Client: The target is a bacterial AMIN domain-containing protein, with this sequence: MMARFLGAALLCTLTLTGAQSAVAQSMEDEVKDMSWIGFQQFKEVSRVLVRTTEPVKYKVDTSKPNLVTLILENVNVPLKNNTRQLDTRFFDSPVRYIQPKVIEGPSPSVRIDIYLRRQVPFKEVQNDNVLSLDFQRQ

The starting minibinder is: QTVFEKKKEKNLELFNLLGDLDGDKEKEREAIRLYKEVKEMAAKPDPEETEEEKEGRHAIKGQLKAVENYVEELKKSQ

Consultant: All structures and outcomes here are computed, with effects judged from interface scores rather than experiments.

Client: What do the binder substitutions L12D, F15Y and Y70M do? Leu12 rests against the target's Gln41 and Phe91, Phe15 against Gly38, and Tyr70 against Ser35 and Trp36.

Consultant: This variant scores below the starting design, which remains our template, the best design so far. No reliable placement is predicted. Putting a charge beside the target's Phe91 may be costly, though any of the three could be responsible.

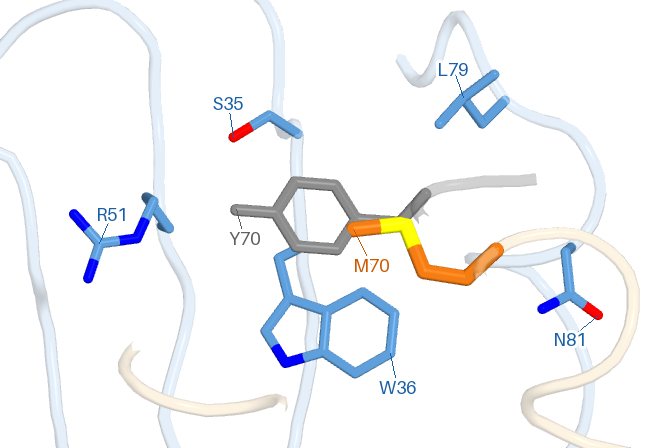
Y70M near target Ser35 and Trp36, with the old side chain gray, the new one orange and target residues blue. Each close-up shows one of several predicted models, with close polar atoms joined by dashes; the text goes by what most predictions agree on, which may be fewer bonds.

Client: And F15L, N16S and K65W? Besides Phe15's contact, Asn16 hydrogen-bonds to the target's Gln40 and Gln41, while Lys65 lies against its Arg84 and makes a backbone bond to its Asn81.

Consultant: They are expected to hurt, and the binder's position becomes uncertain. Serine may be too short to reach the target's Gln41 backbone.

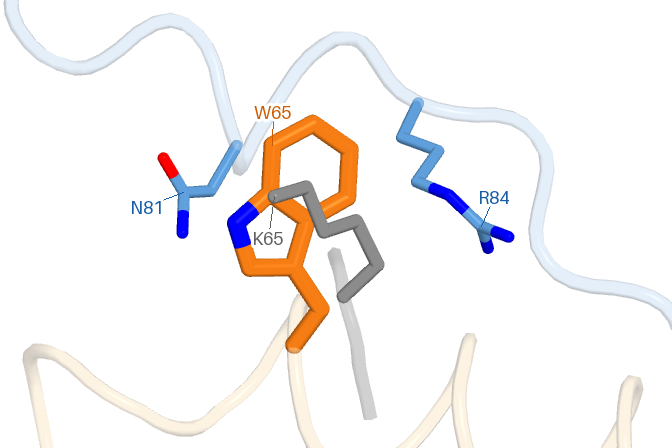
K65W beside target Asn81 and Arg84.

Client: What about N16T, K65N and N69V? That alters the same two hydrogen-bonding positions, plus Asn69, which leans on the target's Leu79.

Consultant: The variant is inferior by the score and has no dependable docking arrangement. Threonine might also miss asparagine's bond, but its effect isn't isolated.

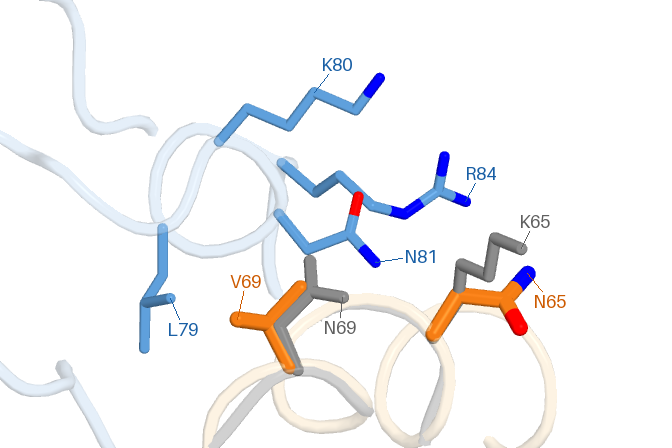
K65N and N69V on the template's pose, near target Leu79, Asn81 and Arg84.

Client: Suppose L12D comes with N11A and G62Y. Leu12 meets the target's Gln41 and Phe91, Asn11 grazes Phe91, and Gly62 grazes Arg84.

Consultant: That scores below the template, with no trustworthy complex. Both variants carrying Asp12 lose, suggesting that an exposed charge suits this site less than leucine does. Tyrosine could also crowd the space glycine left.

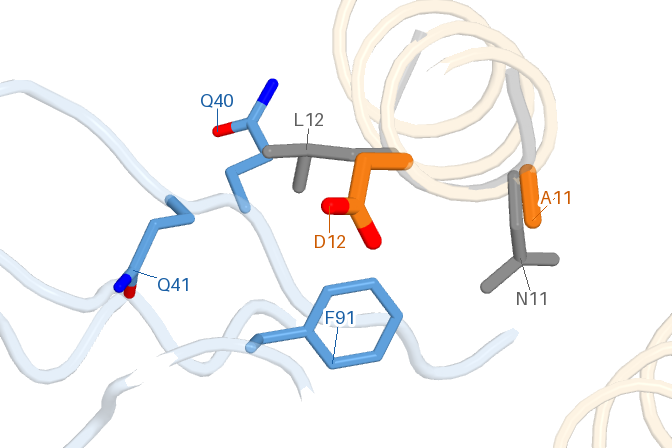
L12D and N11A on the template's pose, near target Gln41 and Phe91.

Client: How do N16L and D20Y fare? Asn16 bonds to the target's Gln40 and Gln41, and Asp20 only brushes Gln40.

Consultant: They are expected to hurt greatly, and the model cannot place the binder with confidence. Leucine has no side-chain group to hydrogen-bond with the target's backbone, which is one plausible cause.

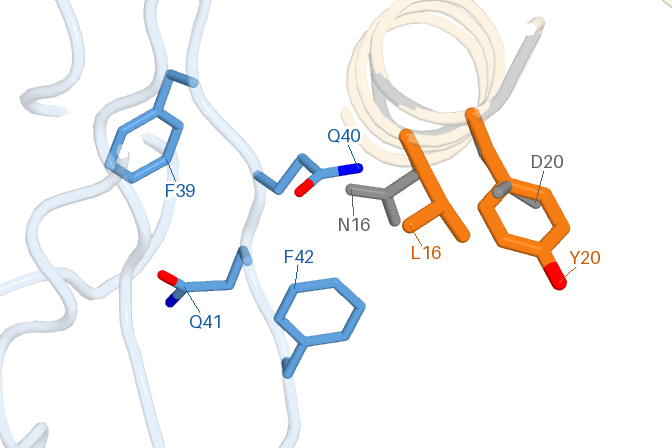
N16L and D20Y on the template's pose, near target Gln40 and Gln41.

Client: What of L18I and V67D? Leu18, in the binder's first helix, sits against the target's Trp36, and Val67, in the third, hardly reaches its Ile37.

Consultant: This variant scores far above the template and replaces it. The binder shifts, and Asp67 forms a salt bridge with the target's Arg84. Ile18 keeps the Trp36 contact and adds a backbone hydrogen bond to it. Binder Phe15 gains target Phe39 and Phe91, and binder Asp20 gains target Leu49, while Lys65 and Asn69 lose their partners. Charge pairing is a plausible contributor, but the two substitutions aren't separated.

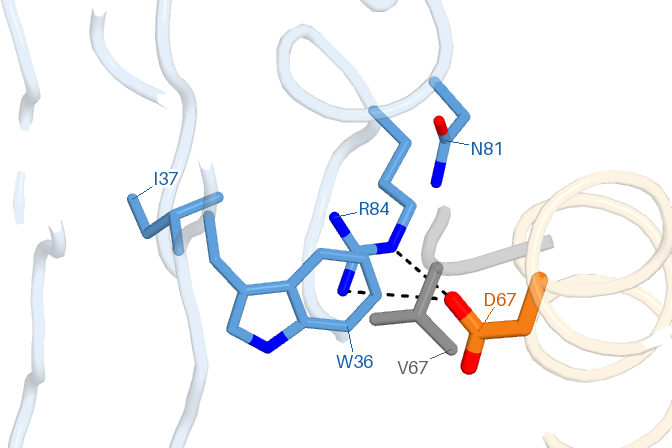
V67D among target Trp36, Ile37 and Arg84.

Client: On that template, what do E55Y and A66V do? Glu55 skims the target's Arg89 and Phe90, and Ala66 nestles against its Arg84.

Consultant: By the score they are far inferior, leaving no credible pose. There may be little room for more than alanine's methyl beside the target's Arg84.

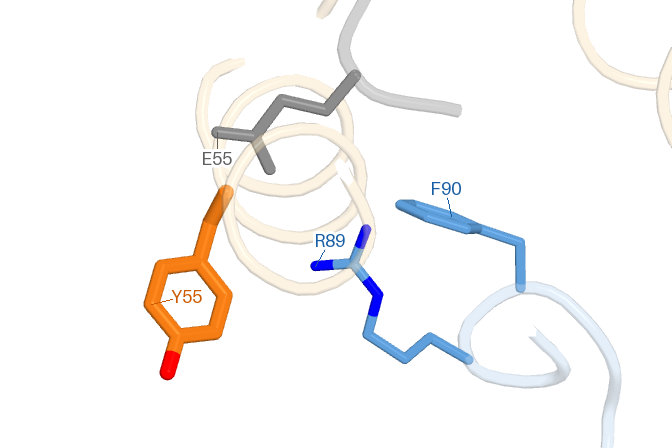
E55Y on the template's pose, beside target Arg89 and Phe90.

Client: And L12F, Q63D and E73M? Leu12 still meets the target's Gln41 and Phe91. Gln63 touches its Leu86 and bonds to its backbone at Gln85 and Asp87, while Glu73 just reaches its Leu79.

Consultant: They score far below the template, and the docking is unresolved. Aspartate cannot donate hydrogen bonds as glutamine does, and might repel the target's Asp87. Phenylalanine may also fit leucine's space poorly.

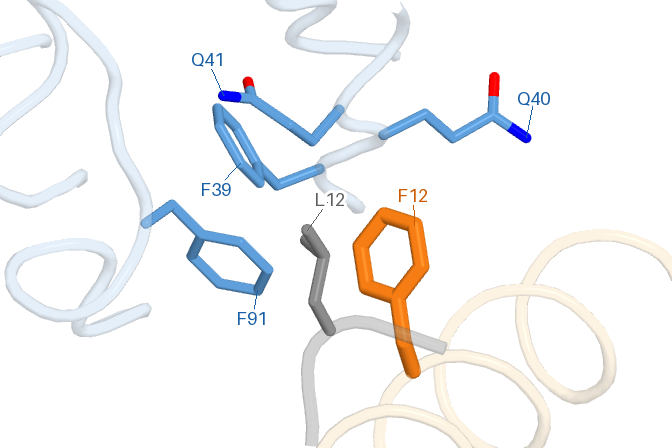
L12F near target Gln41 and Phe91.

Client: What happens with K65I and Y70F? Lys65 now has no persistent target partner, and Tyr70 lies against the target's Trp36.

Consultant: The pair is expected to help, and both enter the template. Phe70 keeps the Trp36 contact, suggesting the hydroxyl is dispensable, and Ile65 also lacks a lasting partner. Binder Gly19 gains a backbone bond to target Trp36. These contacts don't clearly explain the gain.

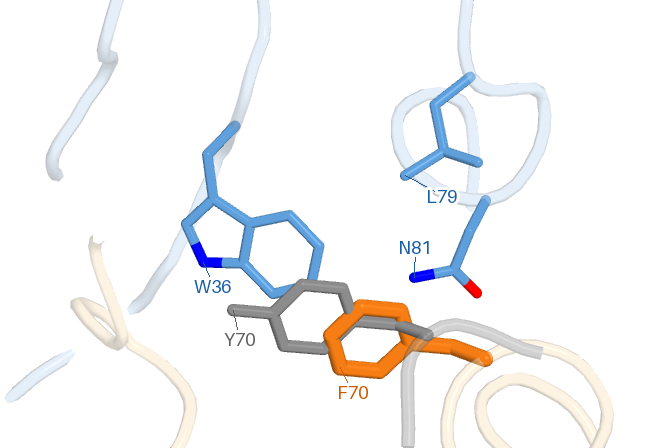
Y70F near target Trp36, Leu79 and Asn81.

Client: How about D20I, E55L and Q63I? Asp20 now touches the target's Leu49 and forms a salt bridge with its Arg51, Glu55 brushes its Phe90, and Gln63 holds its loop at Gln85, Leu86 and Asp87.

Consultant: This variant is far inferior by the score, with no convincing placement. Hydrocarbon side chains can make neither the salt bridge nor the bonds to the loop's backbone, which probably matters.

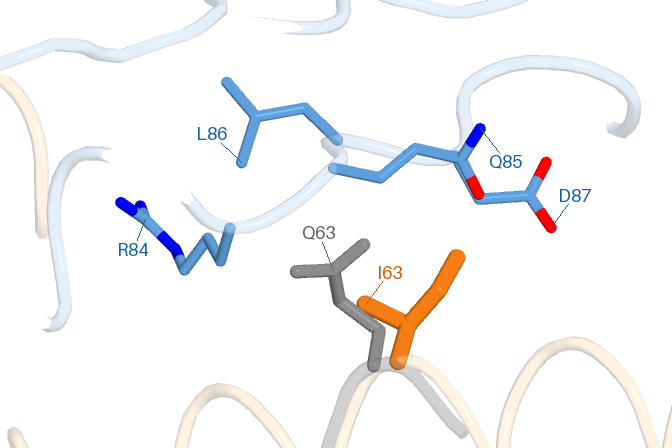
Q63I on the template's pose, beside target Gln85, Leu86 and Asp87.

Client: And N11I with F15N? Asn11 contacts the target's Phe91, and Phe15 contacts its Phe39 and Phe91.

Consultant: They score about level with the template, which stays. In a shifted pose, Ile11 still meets target Phe91, while Asn15 touches target Trp36 and hydrogen-bonds to Phe39 and Gln40. Binder Lys8 gains a bond to target Phe90, but binder Asn16 and Ile18 lose their hydrogen bonds. Gains and losses may cancel.

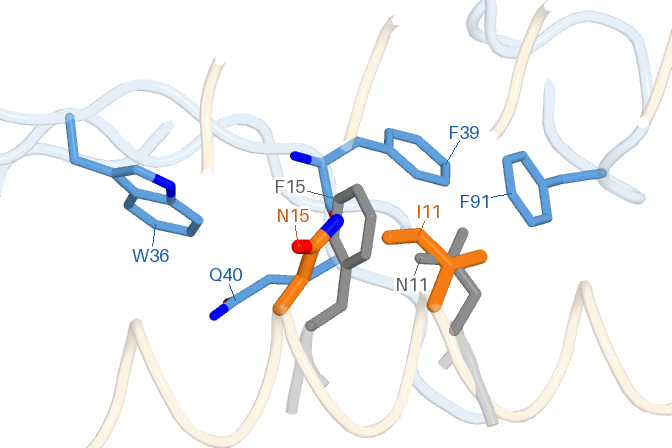
F15N and N11I near target Trp36, Phe39, Gln40 and Phe91, with the old binder laid onto the new pose.

Client: What if N11I is paired with I18L? Asn11 meets the target's Phe91, and Ile18's backbone bonds to its Trp36.

Consultant: That is expected to hurt. Ile11 touches target Phe91 and Leu18 rests on target Trp36, but binder Gly19 loses its Trp36 bond and binder Asp20 loses target Leu49 and Arg51. New contacts with the target's Asp87 and Phe91 apparently don't compensate.

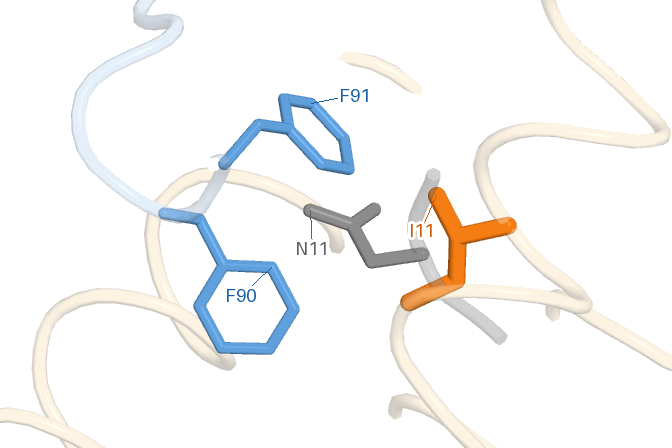
N11I beside target Phe90 and Phe91.

Client: What do F4V and A66L give? Phe4 lightly touches the target's Phe90, and Ala66 sits against its Arg84.

Consultant: A variant far below the template in score, with no settled pose. Crowding at position 66 is again plausible, though shrinking Phe4 could contribute.

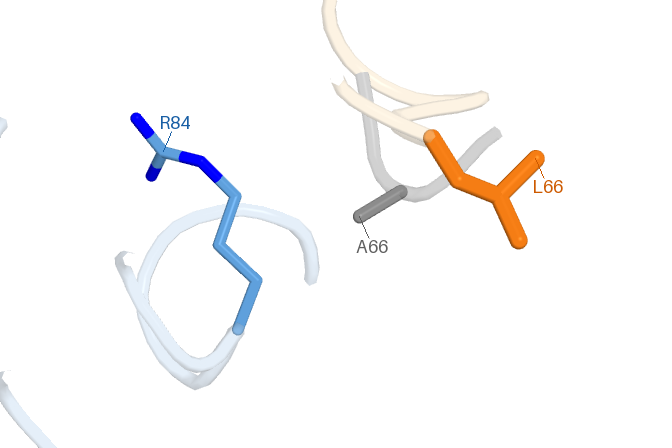
A66L on the template's pose, beside target Arg84.

Client: How do F15N, I18L and H58N do together? Phe15 lies against the target's Phe39 and Phe91, Ile18's backbone bonds to its Trp36, and His58 has no regular partner.

Consultant: This variant is superior by the score and becomes the template. The binder shifts again. Leu18 rests on target Trp36 and makes a backbone bond to Arg51, Asn15 makes only glancing contacts, and Asn58 makes no lasting ones. Binder Lys8 gains target Phe90 and Phe91, and binder Ala59 gains Asp87, while Asn11, Gly19 and Asp20 lose contacts. F15N and I18L brought no gain alongside N11I, so their value may depend on their companions.

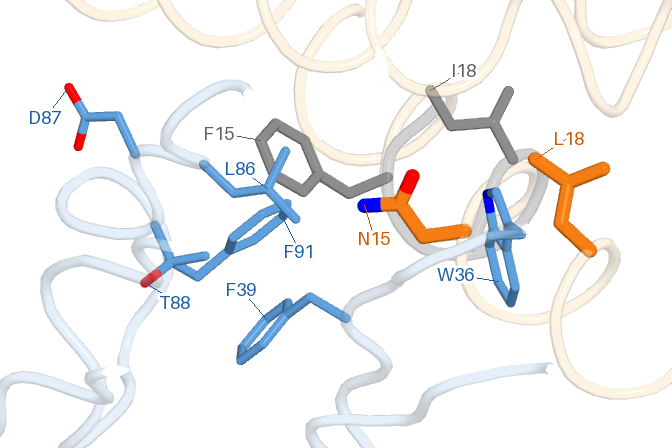
F15N and I18L near target Trp36, Phe39 and Phe91.

Client: What about N15R, N16W and I65V? Asn15 skims the target's Trp36, Phe39, Gln40 and Phe91, and Asn16 bonds to its Gln40 and Gln41. Ile65 now touches its Arg84 and makes a backbone bond to its Asn81.

Consultant: They are expected to hurt badly, and no reliable complex emerges. Two large side chains may crowd the target's strand, and asparagine's bonding geometry at position 16 is lost again.

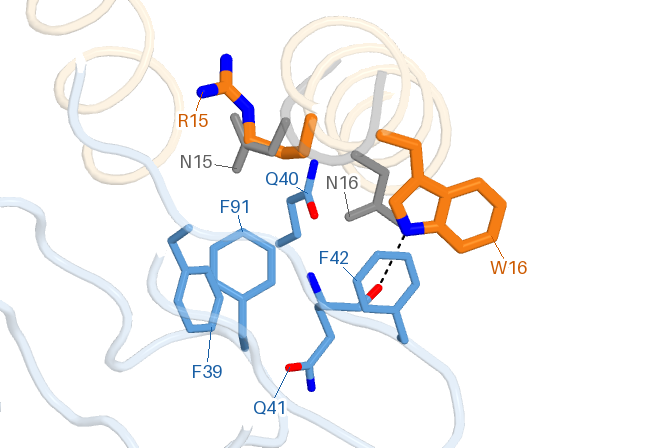
N16W and N15R near target Phe39, Gln40 and Gln41.

Client: And Q63W, A66S and N69D? Gln63 bonds to the target's Asp87 backbone, Ala66 grazes several target residues including Trp36 and Arg84, and Asn69 leans on its Leu79.

Consultant: The variant scores far below the template, its position in doubt. Tryptophan probably cannot reproduce glutamine's bond, and a charge beside the target's Leu79 may be unwelcome.

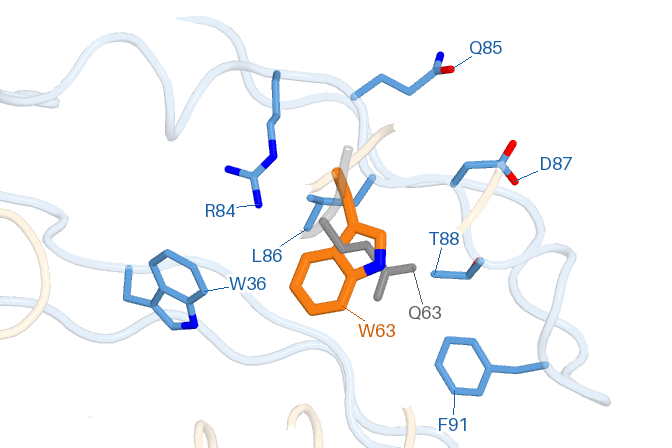
Q63W near target Arg84, Leu86 and Asp87.

Client: Which design is best overall?

Consultant: The one carrying F15N, H58N, K65I, V67D and Y70F, with position 18 back to leucine. It scores far above the start, and its interface is confidently predicted. Its sequence is: QTVFEKKKEKNLELNNLLGDLDGDKEKEREAIRLYKEVKEMAAKPDPEETEEEKEGRNAIKGQLIADENFVEELKKSQ

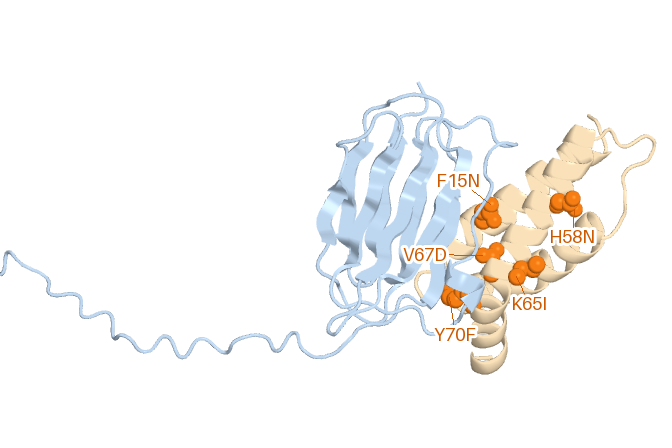
The final complex, with the target pale blue, the binder pale orange and side chains differing from the start as orange spheres.

Client: So what does this target want from a binder?

Consultant: The predictions favor nonpolar cover for its aromatic residues. The binder's Phe4, Lys8, Ala59 and Ile60 surround target Phe90, Lys8 and Leu12 meet target Phe91, and Leu18 and Phe70 lie against target Trp36.

They also favor amides that reach the target's backbone: binder Asn16 to Gln41, and binder Gln63 to Asp87. Aspartate appears to suit binder position 67, although its partner changes from target Arg84 to Trp36. Binder Ile65 and Asn69 cover target Arg84 and Leu79.

In the binder, the predictions argue against replacing Asn16 or Gln63, putting charge or an aromatic ring at position 12, or enlarging Ala66. Every such variant lost, but each carried other substitutions, so these cautions remain inferences.